The starting design is a 91-residue minibinder set against a steroid Delta-isomerase from Actinomycetes.

Target sequence: MAAQQIRETAERYVQLVATGPTSEILSLYAPDAVVEDPIGSDPRHGHEAIEQLYQALESMERKTELHAARIVGNHAAVSFTLVGEAGGHRMTLSAIDAMEFDEQGRITSMRAYWGPRRPDQRTDLSPATGPSAR

Starting design: MEERKFKSTDGKKYLLIQYIPDEETDEVLVILKFIIDGDPNADPDDQPFLEVEILVSFIPDIDNPFKEPLLTPINFFLSMFGYSTDDFSLL

Modelled complex:
Amino acid sequence: MAAQQIRETAERYVQLVATGPTSEILSLYAPDAVVEDPIGSDPRHGHEAIEQLYQALESMERKTELHAARIVGNHAAVSFTLVGEAGGHRMTLSAIDAMEFDEQGRITSMRAYWGPRRPDQRTDLSPATGPSAR
Amino acid sequence: MEERKFKSTDGKKYLLIQYIPDEETDEVLVILKFIIDGDPNADPDDQPFLEVEILVSFIPDIDNPFKEPLLTPINFFLSMFGYSTDDFSLL
């Protein structure tokens, strides 16, 4: 039950990043939630600071694709791709979001890792997958 | 594939820009890689990084990327960390 609720919230989050509105994204967050997106940026505390993050995306036409979600206890790791188009360019962001949830199923902590489109692919796999197998 | 490396004027960050032309179109995939807590003695290519991709429809000036059309998306990316392209110099 709790894991399914967390999974559904993570799935809705990824959908809302593409389709908005920002107010619905905020409704998934606890009022005192903390967001570091991406890791290395200044943490955003509370709805007002978090709102600014998603408002910055509103100028782009956006699409998302969920790749995976893994739930353990009140934690989730969510892998997805965001594509934003504006100003004659297309920006693609491949992220893993680490989330924590309260007992009401709201996000209390989110940290985003921006990486290559396929962050789990390793080049140190067996010799049978050498350069020619790429 | 061409790659250029930039270091922040405060000495704390590296920006790597890779360019991958499409073989069949005029498009170029531009990969931005940002190293937050890198070892200053290690090769930037061998360190963990944050990454975004930018697709453009012409061949960029690889040695001088901090002009349009790449200036706006690169500054957007750097602004997440409190930097701008003015803070970076080619190595």

The binder lays its fourth strand alongside the target, with Glu51, Glu53 and Leu55 making backbone hydrogen bonds to the target's Trp114, Thr92 and Arg90. Glu53 also forms a salt bridge with the target's Arg117. Beside this seam, binder strand residues Leu50, Val52 and Ile54 and helix residues Pro73, Phe76, Phe77, Met80 and Phe81 cover a largely nonpolar patch around the target's Pro38, His89, Met91 and Trp114.

All structures and binding outcomes here are computed rather than measured. Each design is compared with the reference, the best design up to that point.

## Design 1: loop, strand and helix

Against the target, Phe49Leu + Val52Thr + Met80Trp is predicted to perform far worse than the starting reference. No reliable pose emerges. Val52 loses some of the nonpolar surface it offered the target's Leu93 and Trp114, and tryptophan may crowd the spot where Met80 met the target's Pro38 and Trp114. Neither can be singled out.

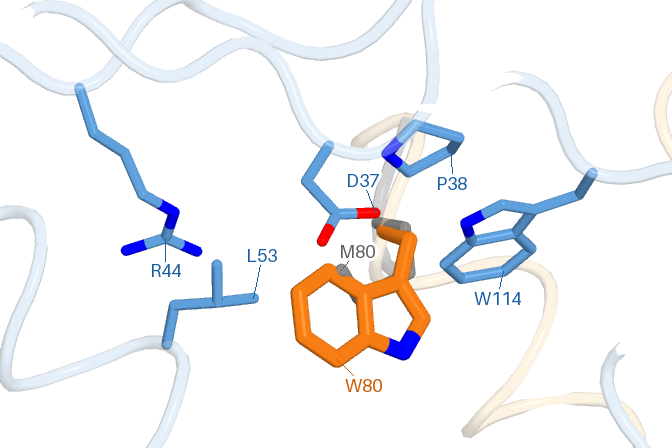
Met80Trp laid onto the earlier pose near the target's Pro38 and Trp114, with the old side chain gray, the new one orange and target residues blue. Dashes in these pictures mark polar contacts in a single prediction; only those that persist from model to model count as bonds in the text.

## Design 2: two helix leucines

With Phe77Leu + Met80Leu, the binder's hold is expected to tighten. Both leucines keep their predecessors' partners: the target's Trp114 for position 77, and Pro38 and Trp114 for position 80. The target's Met91 now meets the binder's Val52 instead of Ile54. Compact nonpolar side chains may fit better here, though the credit belongs to the pair. This design becomes the reference.

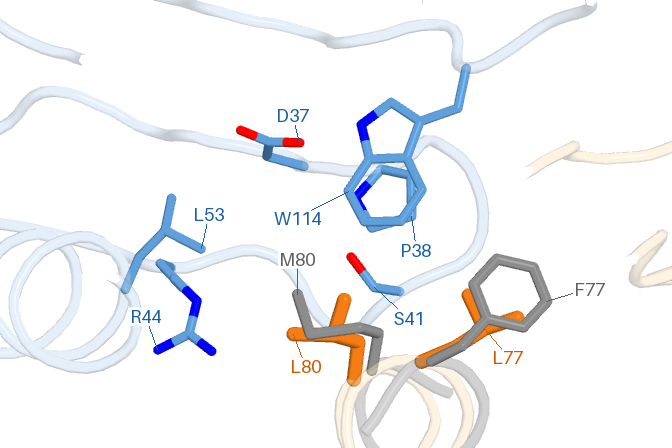
Phe77Leu and Met80Leu with the target's Pro38, Leu53 and Trp114.

## Design 3: around the strand's start

Relative to the reference, Gln47Arg + Glu51Lys + Val52Ala greatly weakens the predicted association. The binder finds no dependable placement. Gln47 had no lasting contact, but Glu51 lay against the target's Gly115 and Pro116, and Val52 against Met91 and Trp114. Added positive charge near an arginine-bearing target loop could hurt, as could reduced packing.

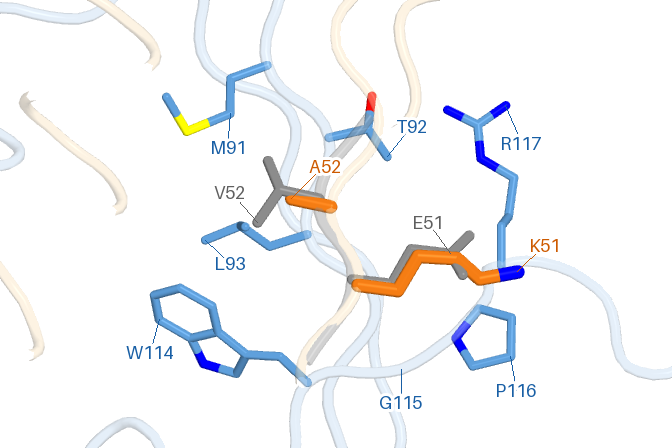
Glu51Lys and Val52Ala laid onto the earlier pose beside the target's Met91, Trp114, Pro116 and Arg117.

## Design 4: the periphery

The Lys33His + Phe49Gln variant is predicted to perform on par with the reference. Binder position 33 makes no lasting contact either way, and Gln49 only grazes the target's Trp114, as Phe49 did. The aromatic ring appears dispensable. The reference stays.

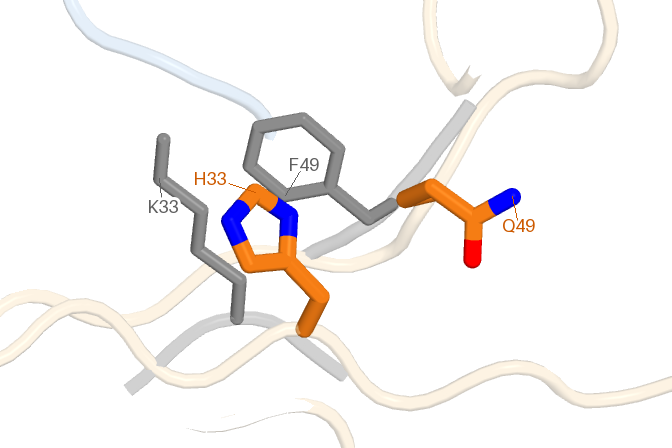
Lys33His and Phe49Gln, with no target residue close enough to be drawn.

## Design 5: opposite ends of the interface

Given Leu55Phe + Phe81Ile, the modelled hold loosens sharply. Phe55 keeps the backbone bond and packing with the target's Arg90. Ile81, however, reaches only the target's Pro38, where phenylalanine also covered Gly40 and Ser41. The pose shifts, and the binder's Leu80 leaves Pro38 too. Thinner coverage of this loop may contribute, and a new salt bridge from binder Glu27 to target Arg90 does not rescue the design.

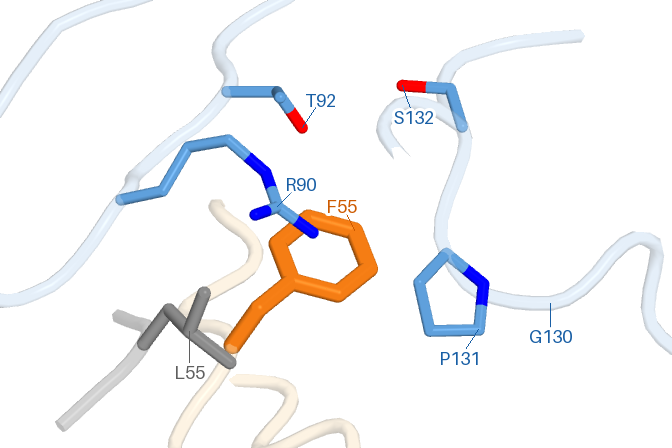
Leu55Phe beside the target's Arg90 and Thr92.

## Design 6: the helix aromatics

Phe76Asn + Phe81Tyr greatly weakens the computed association, leaving no trustworthy pose. Asparagine puts a small polar group where Phe76 packed against the target's Leu57 and Met91. Tyrosine adds a hydroxyl where Phe81 rested on the target's Pro38 to Ser41 loop. Either could disturb the nonpolar packing.

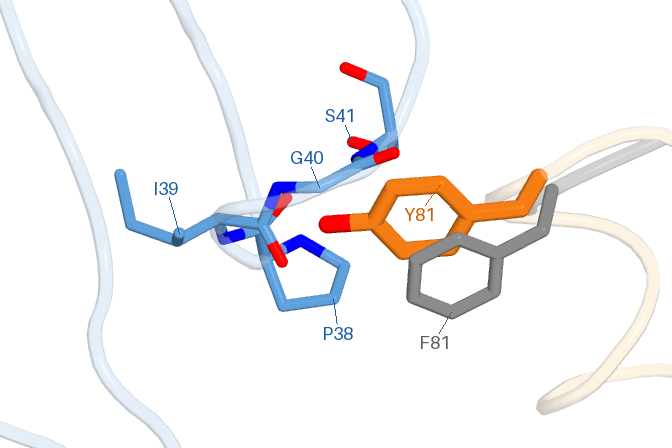
Phe81Tyr laid onto the earlier pose by the target's Pro38, Ile39, Gly40 and Ser41.

## Design 7: charges flanking the strand

Against the target, Phe49Glu + Leu55Lys is predicted to do far worse than the reference. No convincing complex forms. Lysine brings positive charge to where Leu55 packed on the target's Arg90, so repulsion is plausible. Phe49 had little contact to lose, and glutamate's part is unclear.

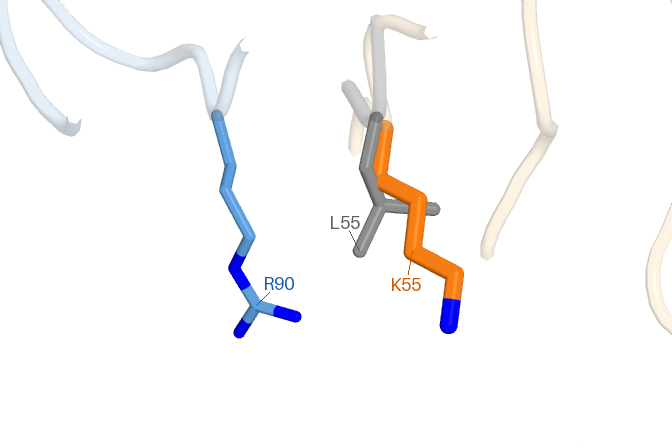
Leu55Lys laid onto the earlier pose next to the target's Arg90.

## Design 8: two acidic residues

With Asp45Val + Glu53Ala, the binder's hold is expected to loosen greatly. Binder position 45 has no steady partner before or after. Ala53 retains the backbone bond to the target's Thr92 but loses the salt bridge to Arg117. That charge pair is the likeliest explanation, although an indirect effect of Val45 remains possible.

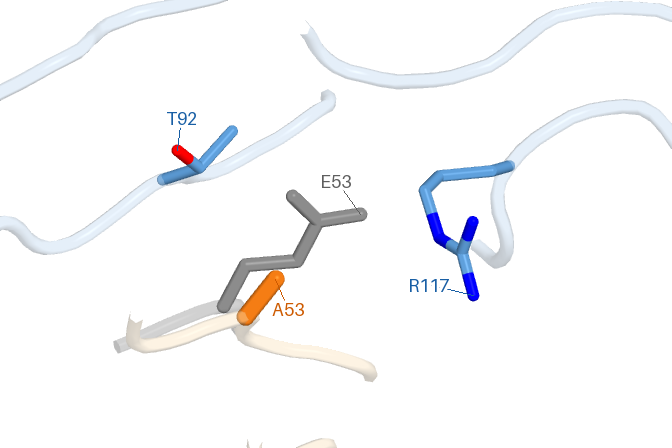
Glu53Ala with the target's Thr92 and Arg117.

## Design 9: strand ends and a loop

Relative to the reference, Leu50Ile + Leu55Lys + Pro69Glu weakens the predicted association. Ile50 still packs on the target's Pro38 and Trp114, and position 69 stays marginal. Lys55 keeps its backbone bond but sits close to the like-charged target Arg90, a plausible cost despite a new salt bridge from binder Glu53 to target Arg118. The surviving pose shows that Lys55 need not undo docking.

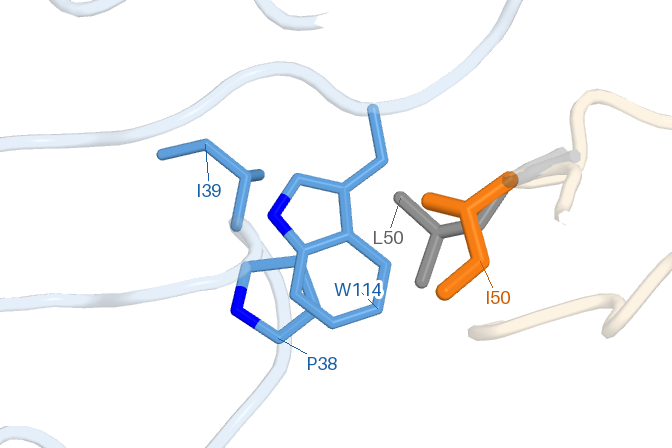
Leu50Ile with the target's Pro38, Ile39 and Trp114.

## Design 10: a loop residue and a helix proline

The Phe49Leu + Pro73Met variant is computed to perform far worse than the reference. Leu49 brushes the target's Pro38 to Gly40 instead of Trp114, while binder Leu50 loses Pro38. Met73 trades proline's contact with the target's His89 for Met91, which binder Phe76 no longer touches. Both replacements may displace useful neighbors.

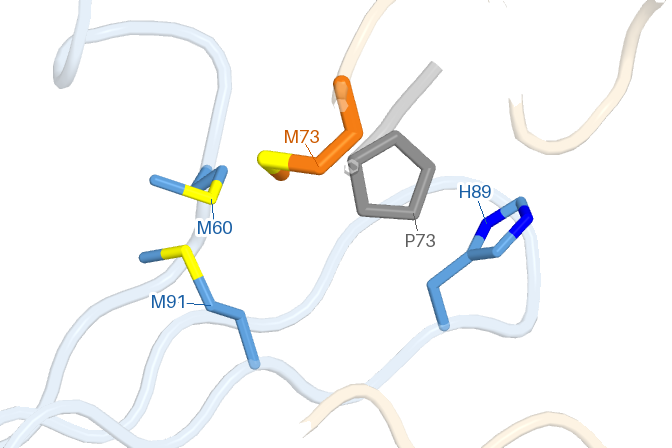
Pro73Met among the target's Met60, His89 and Met91.

## Design 11: a loop and the mid-strand

Once Ile36Gln + Val52Trp is present, the predicted hold loosens drastically and no pose is dependable. Tryptophan is probably too bulky for Val52's place against the target's Met91 and Trp114, and could pry the strands apart. Glutamine also replaces the nonpolar side chain that touched the target's Gly40.

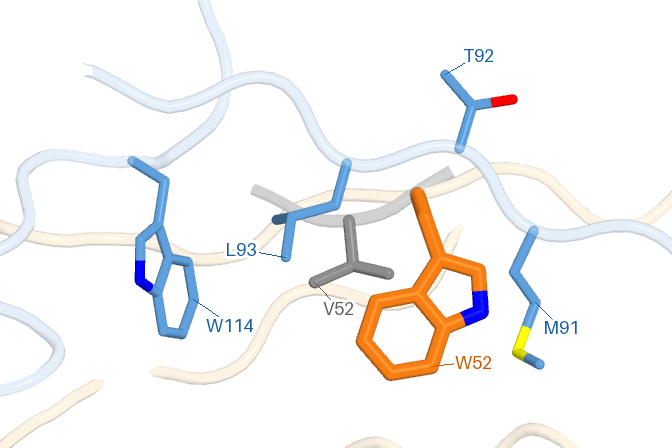
Val52Trp with the target's Met91, Leu93 and Trp114.

## Design 12: strand and helix side by side

Val52Ala + Leu77Lys greatly weakens the modelled association. Both original side chains packed on the target's Trp114, and without them no reliable pose appears. Alanine leaves a gap, while lysine brings a charge that is probably costly to bury beside the ring.

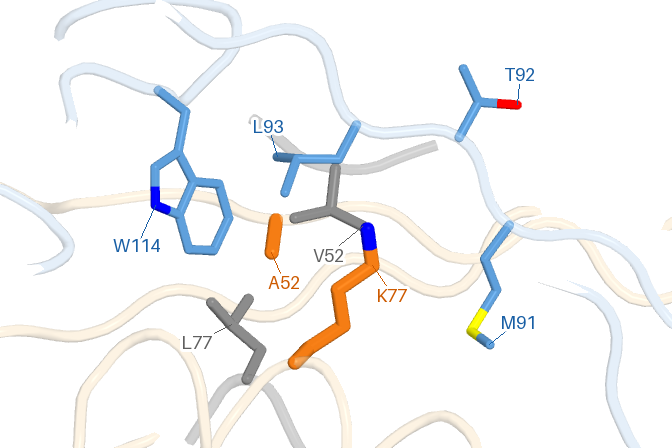
Val52Ala and Leu77Lys near the target's Met91 and Trp114.

## Design 13: alanine and methionine

Against the target, Val52Ala + Phe81Met is predicted to match the reference, which stays. Ala52 gives up the target's Met91 and Trp114, and Met81 keeps only Pro38. The helix seems to compensate: Leu77 reaches the target's Met91, and Phe76 gains Ala56 and Met60. Alanine at 52 is thus tolerable in some settings, and the contacts lost at 81 cannot fully explain design 5.

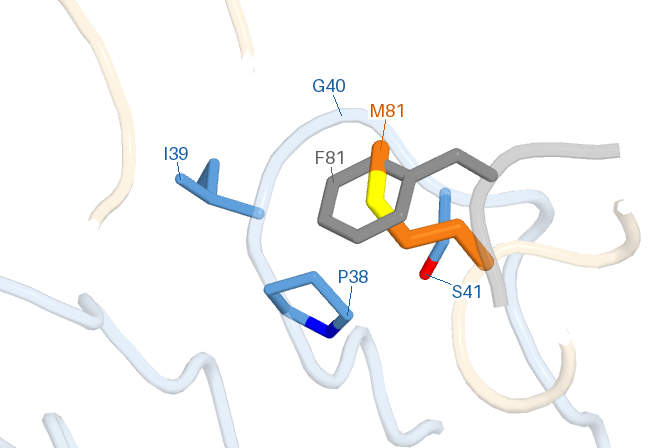
Phe81Met beside the target's Pro38, Gly40 and Ser41.

## Design 14: two histidines and a valine

With Lys33His + Ile36Val + Leu80His, the binder's hold is expected to stay about the same. His80 keeps leucine's contacts with the target's Pro38 and Trp114, so a modest polar ring fits here. The shorter Val36 loses the target's Gly40, and His33 only skims Arg122. The reference is unchanged.

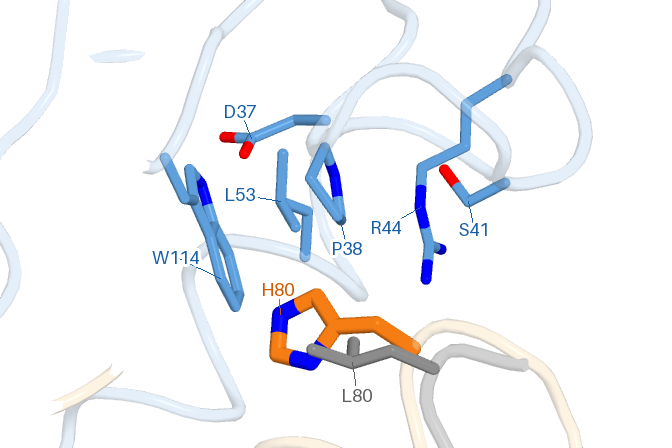
Leu80His with the target's Asp37, Pro38, Arg44 and Trp114.

## Design 15: three loop positions

Relative to the reference, Asp45Glu + Phe49Glu + Thr85Ile greatly weakens the predicted association. No credible pose remains, yet Asp45 and Thr85 had no steady partners and Phe49 only grazed the target's Trp114. The contacts do not explain this, though Glu49 also appears in design 7, which likewise has no settled pose.

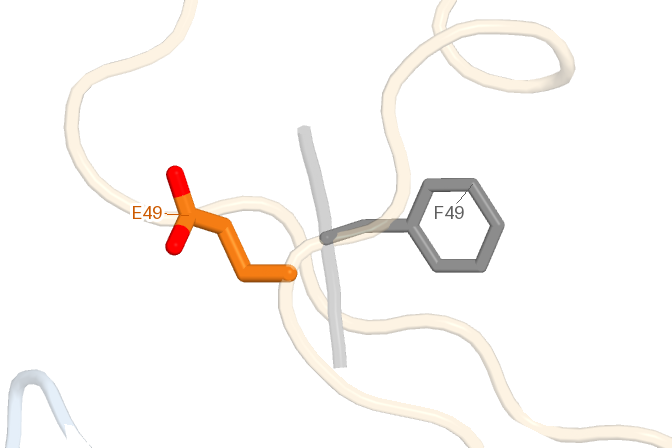
Phe49Glu laid onto the earlier pose, with no target residue near enough to show.

## Design 16: a threonine and two rings

The Leu50Thr + Leu55Tyr + Pro73Phe variant is predicted to perform about as well as the reference and is not carried forward. Thr50 keeps the target's Pro38 and Trp114, while Tyr55 keeps Arg90 and adds Thr92. Phe73 spreads from the target's His89 onto Met60, Ala86, Arg90 and Met91, and the pose shifts. Both positions can evidently take a ring, but broader contact brings no net gain.

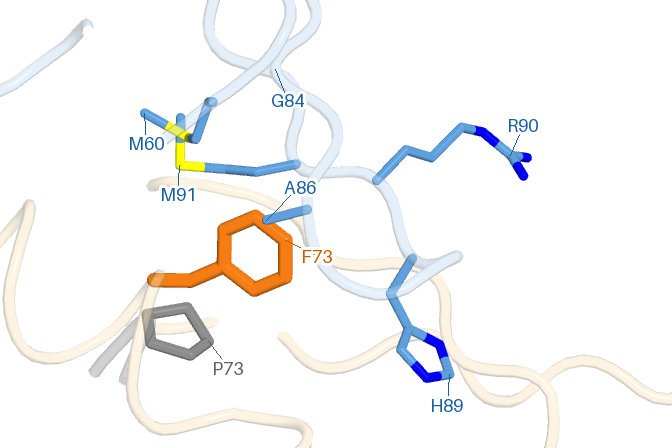
Pro73Phe among the target's Met60, Ala86, His89 and Met91.

## Design 17: the entry to the strand

Given Phe49Tyr + Glu51Asp, the computed hold loosens sharply. Tyr49 now packs on the target's Pro116. Asp51 also touches Pro116 but loses Gly115 and the backbone hydrogen bond to Trp114. Aspartate keeps the charge but is shorter and less suited to strands, so a frayed seam is a reasonable inference, with tyrosine possibly contributing.

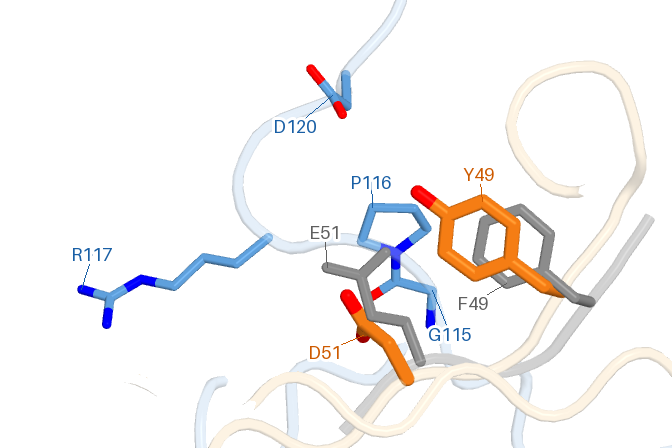
Phe49Tyr and Glu51Asp near the target's Gly115, Pro116 and Arg117.

## Design 18: familiar replacements combined

Lys33His + Phe49Gln + Leu80His strengthens the predicted association and becomes the reference. His33 has no steady partner, Gln49 grazes the target's Trp114, and His80 packs on Pro38 and Trp114. Binder Phe76 gains the target's Met60. Only His80 separates this from design 4, so histidine appears to help in this setting, though it brought no net gain in design 14. The contacts do not clearly show why.

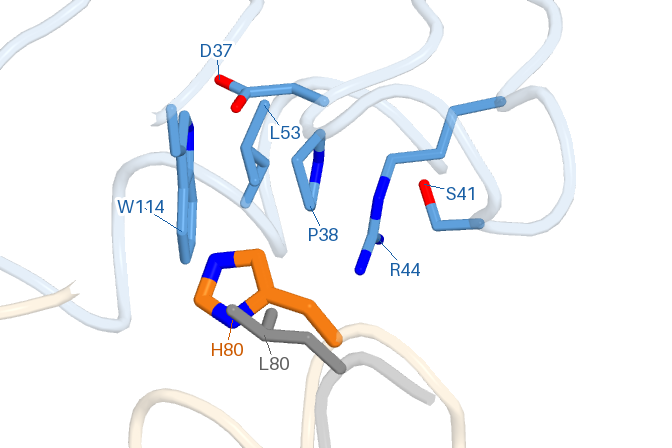
Leu80His with the target's Pro38, Ser41, Arg44 and Trp114.

## What the target asks of a binder

Design 18 is the best overall, with a confidently modelled interface and predicted binding far better than the start. Relative to that start it carries Lys33His + Phe49Gln + Phe77Leu + Met80His.

Final design: MEERKFKSTDGKKYLLIQYIPDEETDEVLVILHFIIDGDPNADPDDQPQLEVEILVSFIPDIDNPFKEPLLTPINFLLSHFGYSTDDFSLL

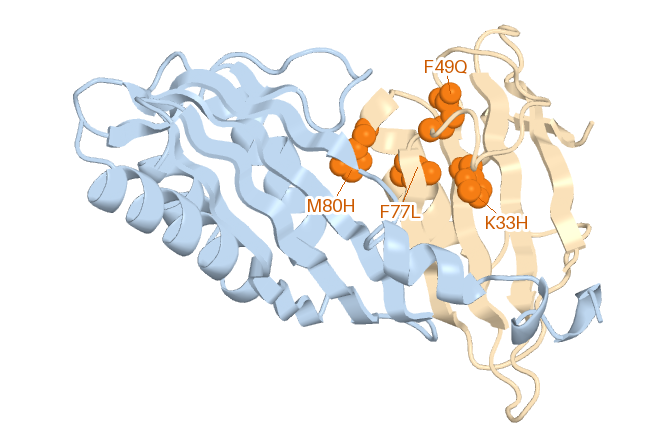
The final complex, with the target pale blue, the binder pale orange and side chains that differ from the start as orange spheres.

The predictions favor an intact strand pairing from binder positions 51, 53 and 55 to the target's Trp114, Thr92 and Arg90. Glutamate suits 51 and 53, which in the final model form salt bridges with the target's Arg122 and Arg117. Position 55 does best uncharged, with leucine or, in one combination, tyrosine.

Around the target's Pro38, Met91 and Trp114, they favor moderate side chains: leucine at binder positions 50 and 77, valine at 52 and histidine at 80. Phe76 covers the target's Leu57, Met60 and Met91, Ile54 and Pro73 meet its His89, and Phe81 rests on its Pro38 loop. At the fringe, glutamine is the only replacement at 49 found in designs that hold up.

The predictions argue against tryptophan at 52 or 80, lysine at 51, 55 or 77, shortening either strand glutamate, asparagine at 76 and glutamate at 49. Each was tried only alongside other replacements, so these are warnings drawn from combinations.